The target is UPF0102 protein I862_03975, from Alphaproteobacteria.

Target sequence: MLKSYQYGLRGEELGCEYLRSKGYKILSIRFKTAYGEIDIIACHEDTIIFTEVKARTKLKHYEVLSNKQIKRISQAANYYLAENSINDKDIRFDFILLEGNKVVSHIENAWEYAE

Starting binder sequence: EITIYDAQNRAFDSGYGTPEDMKVLYDLAQNYPEKERKEIIATLDQANKIFKEVRKAGSPTKEQEQKLKRLHLKLNALV

Predicted structure:
Amino acid sequence: MLKSYQYGLRGEELGCEYLRSKGYKILSIRFKTAYGEIDIIACHEDTIIFTEVKARTKLKHYEVLSNKQIKRISQAANYYLAENSINDKDIRFDFILLEGNKVVSHIENAWEYAE
Amino acid sequence: EITIYDAQNRAFDSGYGTPEDMKVLYDLAQNYPEKERKEIIATLDQANKIFKEVRKAGSPTKEQEQKLKRLHLKLNALV
């Protein structure tokens, strides 16, 4: 069946619903660049928040964010900021964990920018 | 009564991991099979050591905050 497709679309949708409920403004979903894709880009209190969303089933094998993934996300974030002429706001990288159809963890500042 | 995710969020979100918050995590960890339980407890021990230092100092250093974020991420993956 199409479970991985459903998790992809539903996961980001659930993340957006969660963030909106917390007062965040969604700026972009599945932002694609040559460097990589950012699942959700949001704004809260003048901070731009780049968010990765993972389902619990994708973490069953101890998948910790690798340095390679962090670097790709950082490069995509720079592209977004440059493309939108954003140079005067703080940025933050967040992690959201889903289990079933719920957000069960939201870790703010889960990692730092890496070149 | 609360999930291990809720207990994690309570302990880590403040940055202070009070003894009460950590006790809940240790109690919930007992529900895991031995292999997973050992790793969870080891991760909690590392976090608890840092939380104790933070509470004694009154606030975390940037290095302590980063270590706690990495431990929180690791715990998410273990449970």
């Amino acid at each position: 069946m199409l479970k991985s497709y459903q998790y992809g679309l539903r996961g980001e949708e659930l993340g957006c619903e969660y963030l909106r409920s917390k007062g965040y403004k969604i700026l972009s979903i599945r932002f694609k660049t040559a460097y990589g894709e950012i699942d959700i880009i949001a704004c809260h209190e003048d901070t731009i928040i780049f968010t990765e969303v993972k389902a619990r089933t994708k973490l069953k094998h101890y998948e910790v964010l690798s340095n390679k993934q962090i670097k790709r996300i950082s490069q995509a974030a720079n592209y977004y900021l440059a493309e939108n002429s954003i140079n005067d706001k703080d940025i933050r990288f967040d992690f959201i964990l889903l289990e079933g159809n719920k957000v069960v963890s939201h870790i703010e500042n889960a990692w730092e920018y890496a070149e | 009564e609360i999930t291990i995710y809720d207990a994690q969020n309570r302990a880590f979100d403040s940055g202070y991991g009070t003894p009460e918050d950590m006790k809940v995590l240790y109690d919930l960890a007992q529900n895991y099979p031995e292999k997973e339980r050992k790793e969870i407890i080891a991760t909690l021990d590392q976090a608890n050591k840092i939380f104790k230092e933070v509470r004694k100092a009154g606030s975390p250093t940037k290095e302590q905050e980063q270590k706690l974020k990495r431990l929180h991420l690791k715990l998410n993956a273990l449970v």

Every structure and every effect on binding described here comes from computational prediction rather than laboratory measurement.

## Trial 1: Y5K

We begin in the binder's first helix, where Y5K replaces a tyrosine that rests against the target's Leu97 and Val104. Predicted affinity for the variant goes down sharply, and no reliable binding pose emerges. A flexible, charged lysine probably covers these hydrophobic residues poorly. The starting design remains the current lead.

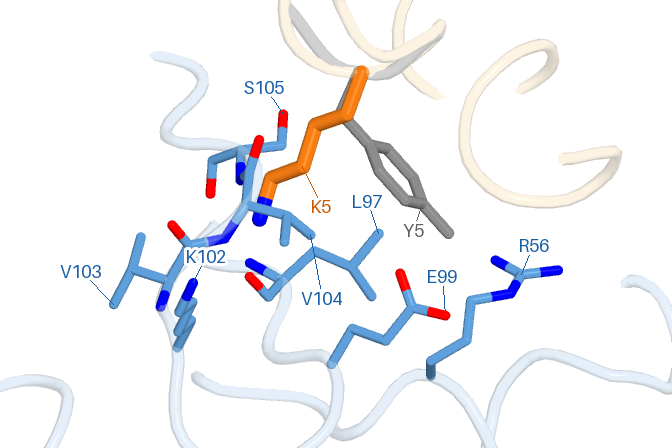
Y5K overlaid on the earlier pose near Leu97 and Val104, with the old side chain gray, the new one orange and target residues blue. Each close-up shows one of several predicted models, with close polar atoms joined by dashes; the description keeps to bonds found in a majority of the models.

## Trial 2: H72F and L73Q

In the binder's fourth helix, His72 touches the target's Ile107, while Leu73 meets Phe95, Ile107 and Ala110. The thing to know about H72F with L73Q is that the pair greatly weakens the predicted interaction, so we discard it. The model cannot place this binder confidently. Polar glutamine may suit that greasy patch badly, but we cannot separate the two substitutions.

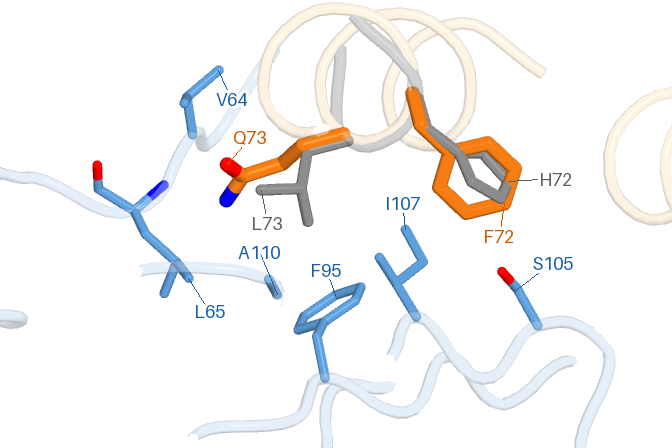
H72F and L73Q overlaid on the earlier pose near the target's Phe95, Ile107 and Ala110.

## Trial 3: L78A

The binder's Leu78, also in helix four, only grazes the target's Arg56. After L78A, the binder shows roughly the same predicted affinity as the current lead, which stays. Alanine brushes the target's His61, and some contacts shift elsewhere. This side chain seems to contribute little.

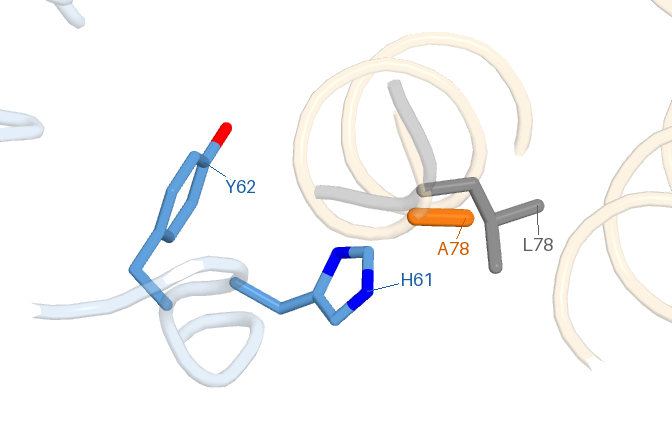
L78A beside the target's His61 and Tyr62.

## Trial 4: A77G

Next door, the binder's Ala77 hydrogen-bonds through its backbone to the target's Arg56. Consider A77G, which improves predicted binding and becomes the current lead. Glycine loses that bond and only lightly touches the target's Leu59 and Val64. The contacts don't explain the gain, though removing a methyl group may relieve crowding.

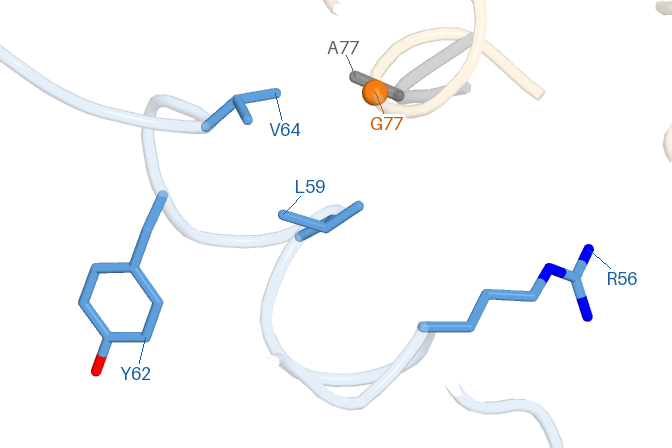
A77G near the target's Arg56, Leu59 and Val64.

## Trial 5: Y5I

In the current lead, Tyr5 hydrogen-bonds to the target's Arg56 and lies against Arg56, Leu97 and Val104. Benchmarked against that design, Y5I ranks about equally for predicted binding and is not kept. Isoleucine still meets Arg56 and Val104, while the binder's hydrogen bond to the target's Ser105 shifts from Asn76 to Asn9. Apparently the tyrosine ring and hydroxyl are replaceable.

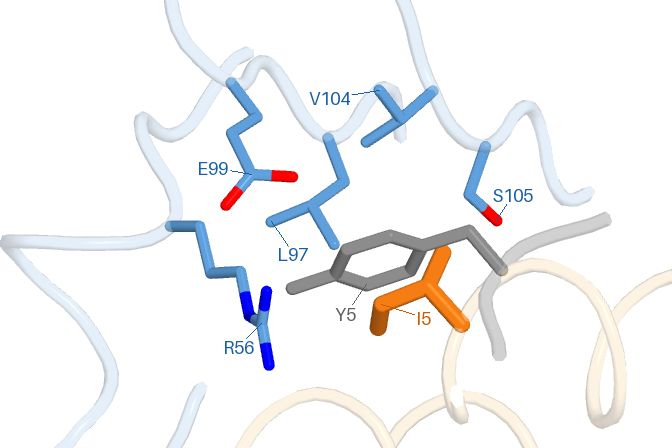
Y5I among the target's Arg56, Leu97 and Val104.

## Trial 6: N76R

Back in helix four, N76R replaces an asparagine that touches the target's Leu97 and hydrogen-bonds to its Ser105, both on strands. Predicted affinity falls steeply, and we keep the current lead. There is no trustworthy pose, but arginine is probably too long and too charged for this largely hydrophobic spot.

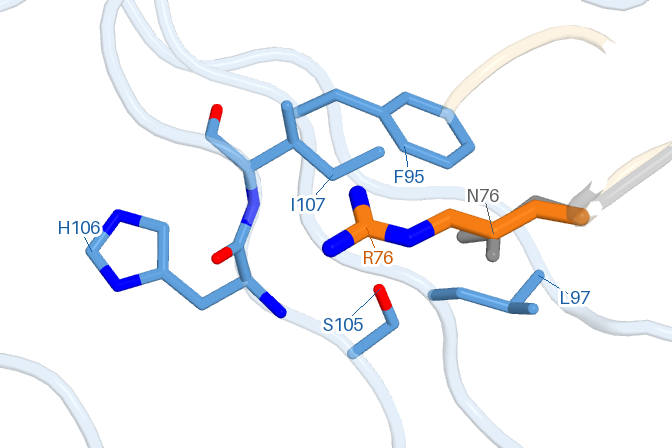
N76R overlaid on the earlier pose near the target's Phe95, Leu97 and Ser105.

## Trial 7: G77N

The binder's Gly77 just skims the target's Leu59 and Val64. The thing to know about G77N is that it severely weakens the predicted interaction, so glycine stays. The modelled pose is uncertain. With glycine ahead of alanine and asparagine far behind, space here looks tight.

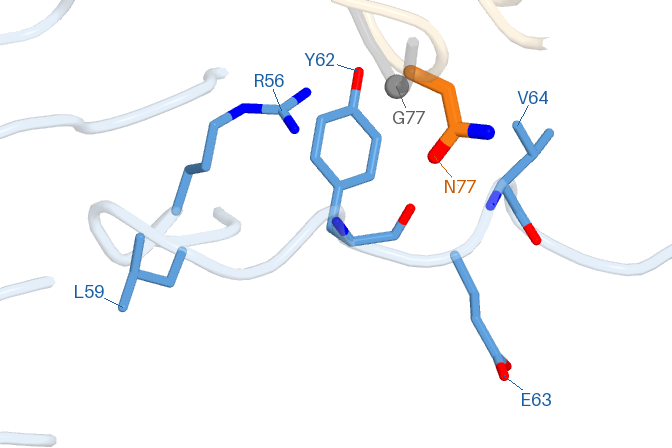
G77N near the target's Leu59, Tyr62 and Val64.

## Trial 8: Y5L

Now Y5L replaces the binder tyrosine that bonds to the target's Arg56 and contacts Leu97 and Val104. After this substitution, the binder shows a loss in predicted affinity, and the current lead stands. Leucine touches the same residues without the hydrogen bond. Isoleucine also lacks that bond and does no harm, so side-chain shape may be the difference.

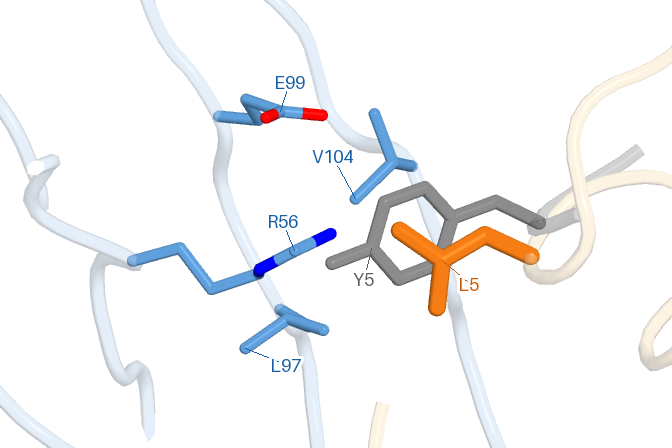
Y5L among the target's Arg56, Leu97 and Val104.

## Trial 9: K69V

From helix four, the binder's Lys69 hydrogen-bonds to the backbone of Glu108, in a target loop. Consider K69V, which makes predicted binding far worse and is dropped. No dependable pose results. Valine has neither the reach nor the amino group for that bond, and its branching may also strain the helix.

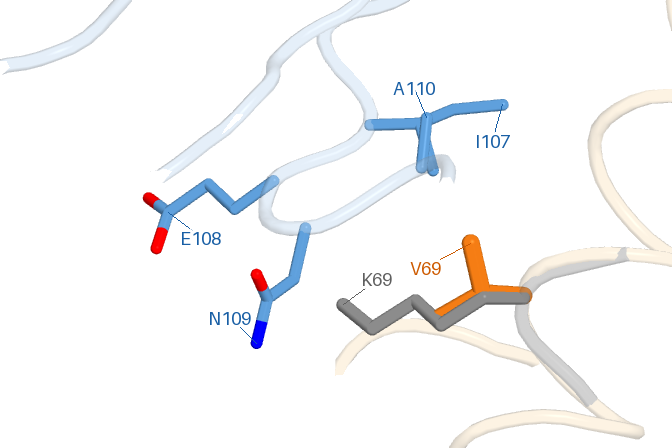
K69V overlaid on the earlier pose near the target's Glu108 and Asn109.

## Trial 10: K69A

K69A gives us another replacement for the lysine that reaches the target's Glu108 backbone. Against the current lead, it ranks far lower for predicted binding, so lysine stays. Again the pose is unresolved. Alanine is comfortable in helices, so the likelier problem for both variants is losing lysine's long, charged hydrogen-bond donor.

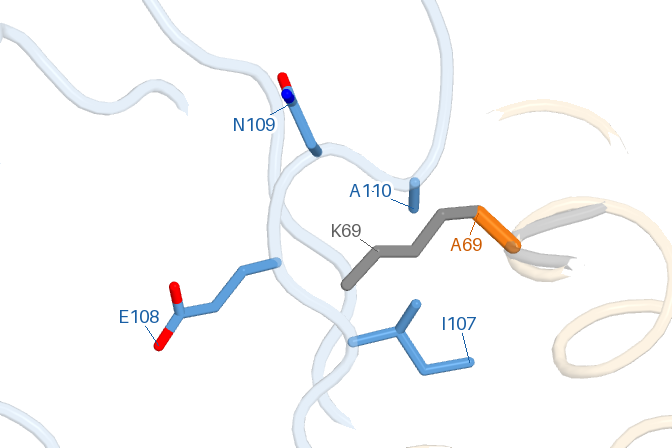
K69A overlaid on the earlier pose near the target's Glu108 and Asn109.

## Trial 11: N76V

We return to the binder's Asn76, which touches the target's Leu97 and bonds to Ser105. Predicted affinity for the N76V variant goes up, making it the current lead. Valine keeps the Leu97 contact and gives up the hydrogen bond. A compact nonpolar group probably suits this surface better than an amide, which is costly to pull out of water.

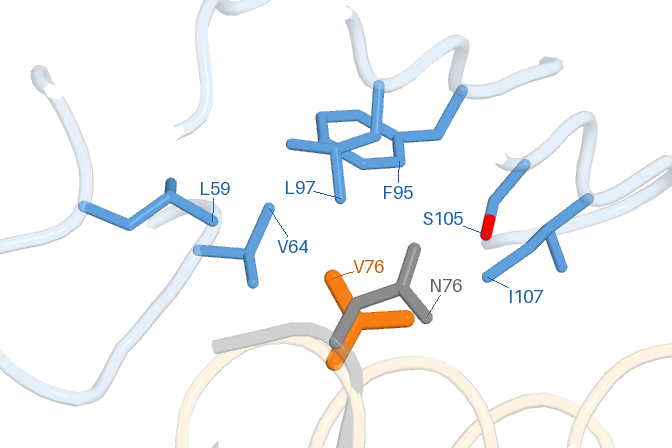
N76V near the target's Phe95, Leu97 and Ser105.

## Trial 12: V76I

V76I adds a carbon to the binder valine resting on the target's Leu97. This substitution leaves the predicted interaction about where it is, and valine stays. Isoleucine reaches the target's Val64, Phe95 and Ile107 as well as Leu97. There seems to be room for it, but broader contact does not guarantee a gain.

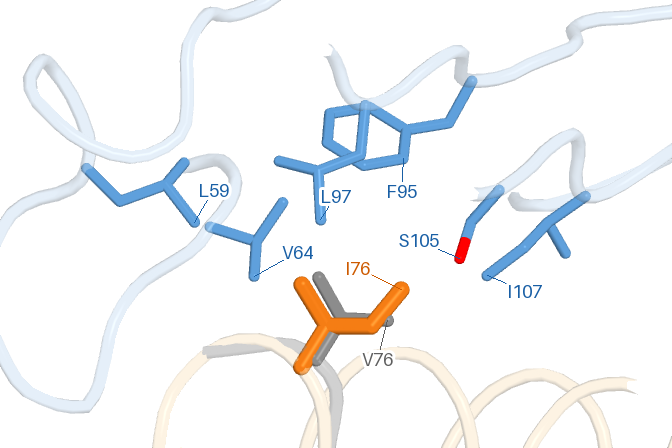
V76I among the target's Val64, Phe95, Leu97 and Ile107.

## Trial 13: Y5L and V76Y

The binder's Tyr5 meets the target's Arg56, Leu97 and Val104, and Val76 shares Leu97. After Y5L with V76Y, the binder shows a large loss in predicted affinity, so neither is kept. Leu5 touches only Val104, while Tyr76 lies on Phe95 and Leu97 and bonds to Ser105. The binder's Gln66 loses its hydrogen bond to the target's Glu112. Y5L is already unfavorable alone, and the bulky tyrosine may add to the damage.

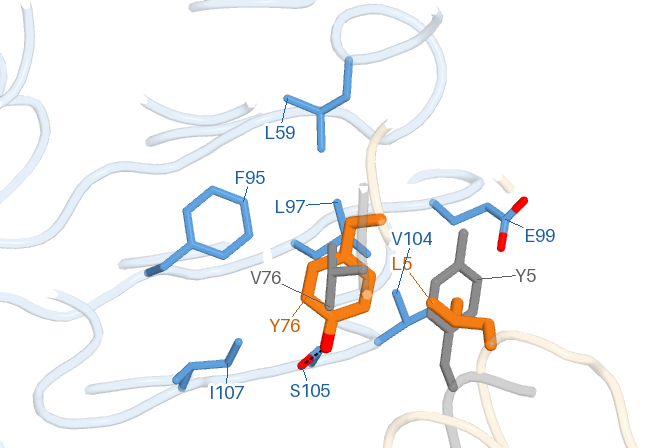
V76Y and Y5L near the target's Phe95, Leu97, Val104 and Ser105.

## Trial 14: L73I

In the current lead, Leu73 sits against the target's Val64 and Phe95. Consider L73I, which worsens predicted binding and is set aside. Isoleucine keeps Val64 and picks up Ala110 but loses Phe95. These side chains are isomers, so the likely issue is shape, with leucine reaching the aromatic ring better.

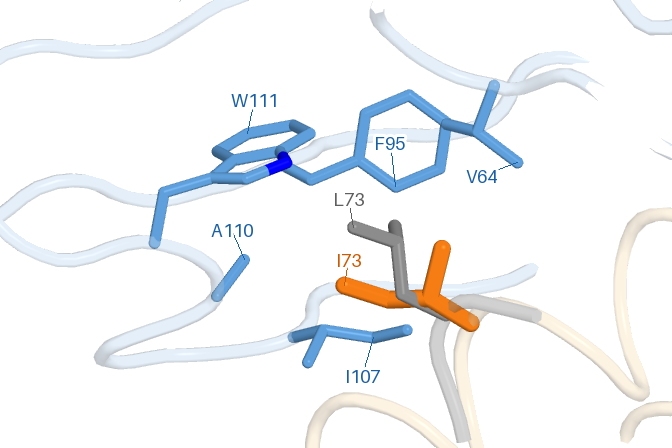
L73I among the target's Val64, Phe95 and Ala110.

## Trial 15: Y5V

Y5V shortens the binder side chain that contacts the target's Arg56, Leu97 and Val104. Benchmarked against the current lead, it ranks about equally for predicted binding, so tyrosine stays. Valine holds Arg56 and Val104, and the binder's Asn9 gains a hydrogen bond to the target's Ser105. Like isoleucine, valine branches close to the backbone, a shape this site seems to accept.

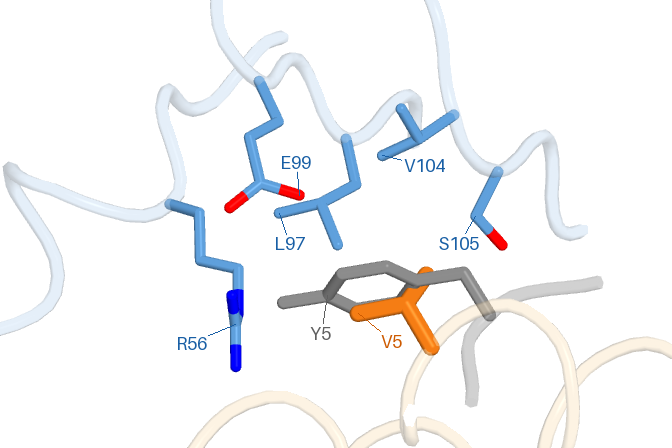
Y5V near the target's Arg56, Leu97 and Val104.

## Trial 16: V79T

The binder's terminal residue, Val79, lies beyond helix four and hydrogen-bonds through its backbone to the target's Arg56. Predicted affinity for V79T rises, and it becomes the current lead. The backbone bond persists, while the binder's Asn9 bonds to the target's Ser105 and Lys69 touches Asn109. Threonine may suit a chain end near water, though its own contacts don't explain the gain.

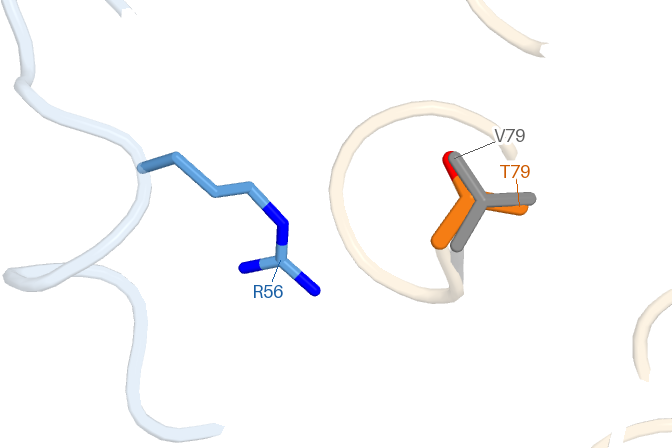
V79T beside the target's Arg56.

## Trial 17: Y5V and V76I

Here Y5V replaces the tyrosine that bonds to the target's Arg56 and touches Leu97 and Val104, while V76I replaces the valine on Leu97. The thing to know about this pair is that it strengthens the predicted interaction, giving us a new current lead.

Val5 meets Arg56 and Val104, and Ile76 covers Val64 and Leu97. The binder's Leu73 adds contacts with the target's Ile107 and Ala110, and Gln66 moves its hydrogen bond from Glu112 to the Asn109 backbone. Each substitution alone was neutral before Thr79 arrived. Perhaps shrinking one side chain while enlarging the other improves the fit, but neither can take the credit.

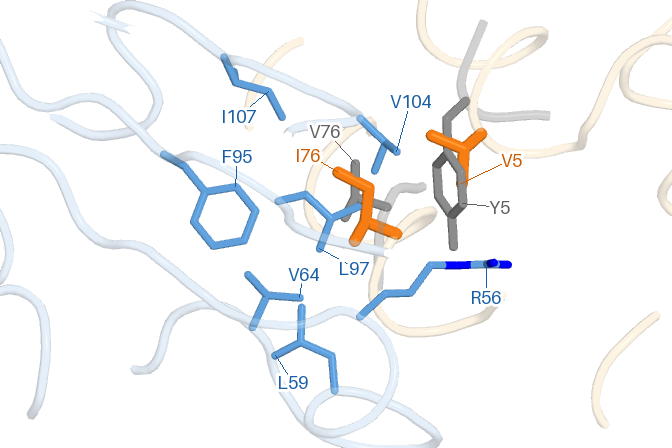
V76I and Y5V among the target's Arg56, Val64, Leu97 and Val104.

## Trial 18: L73F

The binder's Leu73 now contacts the target's Phe95, Ile107 and Ala110. After L73F, the binder shows a loss in predicted affinity, so leucine stays. The ring additionally reaches the target's Val64, Leu65 and Trp111, and the binder's Arg70 forms a salt bridge with Glu112. However, Lys69 loses its bond to the Glu108 backbone, and Gln66 no longer rests on Glu112. The extra bulk may nudge the helix out of position.

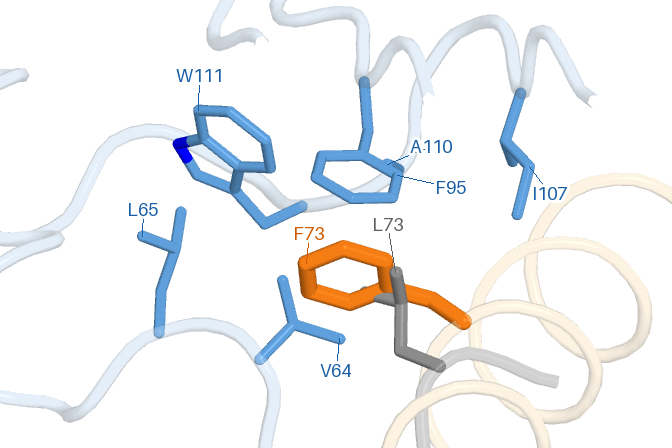
L73F among the target's Val64, Phe95, Ile107 and Trp111.

## Trial 19: E36Q

In the binder's third helix, Glu36 has no lasting contact with the target. Consider E36Q, which leaves predicted binding essentially unchanged and is not adopted. Glutamine touches Tyr62 in a target loop, but this seemingly peripheral contact adds little.

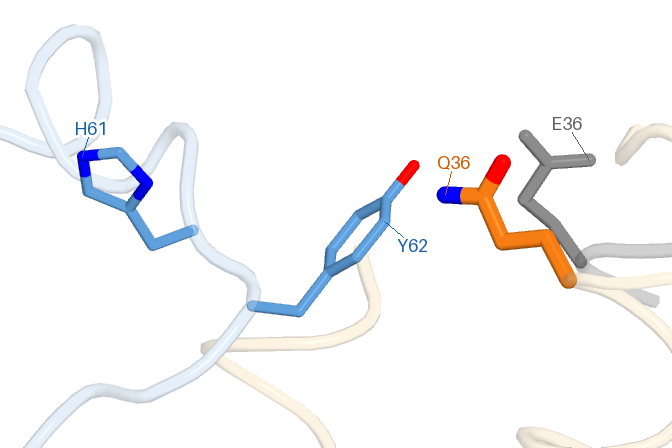
E36Q near the target's His61 and Tyr62.

## What the predictions favor

The best design comes from trial 17 and carries Y5V, N76I, A77G and V79T relative to the start. Its predicted binding is far better, and its modelled interface is confident.

Final binder sequence: EITIVDAQNRAFDSGYGTPEDMKVLYDLAQNYPEKERKEIIATLDQANKIFKEVRKAGSPTKEQEQKLKRLHLKLIGLT

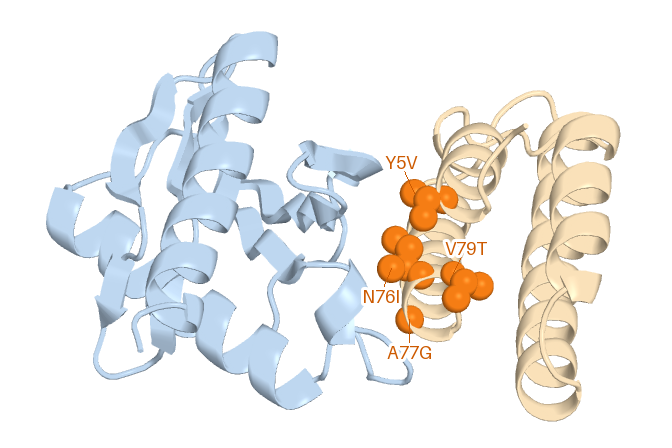
The final complex, with the target pale blue, the binder pale orange and side chains that differ from the start as orange spheres.

The predictions favor closely fitted aliphatic side chains on this target's hydrophobic surface. That means leucine at binder position 73 against Phe95, Ile107 and Ala110, and valine or isoleucine at 76 against Leu97. Position 5, facing Arg56 and Val104, accepts tyrosine, isoleucine or valine, with Val5 and Ile76 the best pairing tried. Position 77 does best as glycine.

Around that core, they favor Lys69 bonding to the target's Glu108 backbone, and threonine at 79, whose backbone bonds to Arg56. The binder's Asn9 bonds to Val104 and Ser105, Gln66 bonds to Asn109, and His72 rests on Ile107, although none of these is tested alone.

They disfavor lysine or leucine at 5, short nonpolar residues at 69, isoleucine or phenylalanine at 73, arginine at 76 and asparagine at 77. Glutamine at 73 and tyrosine at 76 are suspect, but appear only in pairs. Throughout, a good fit seems to matter more than added contact.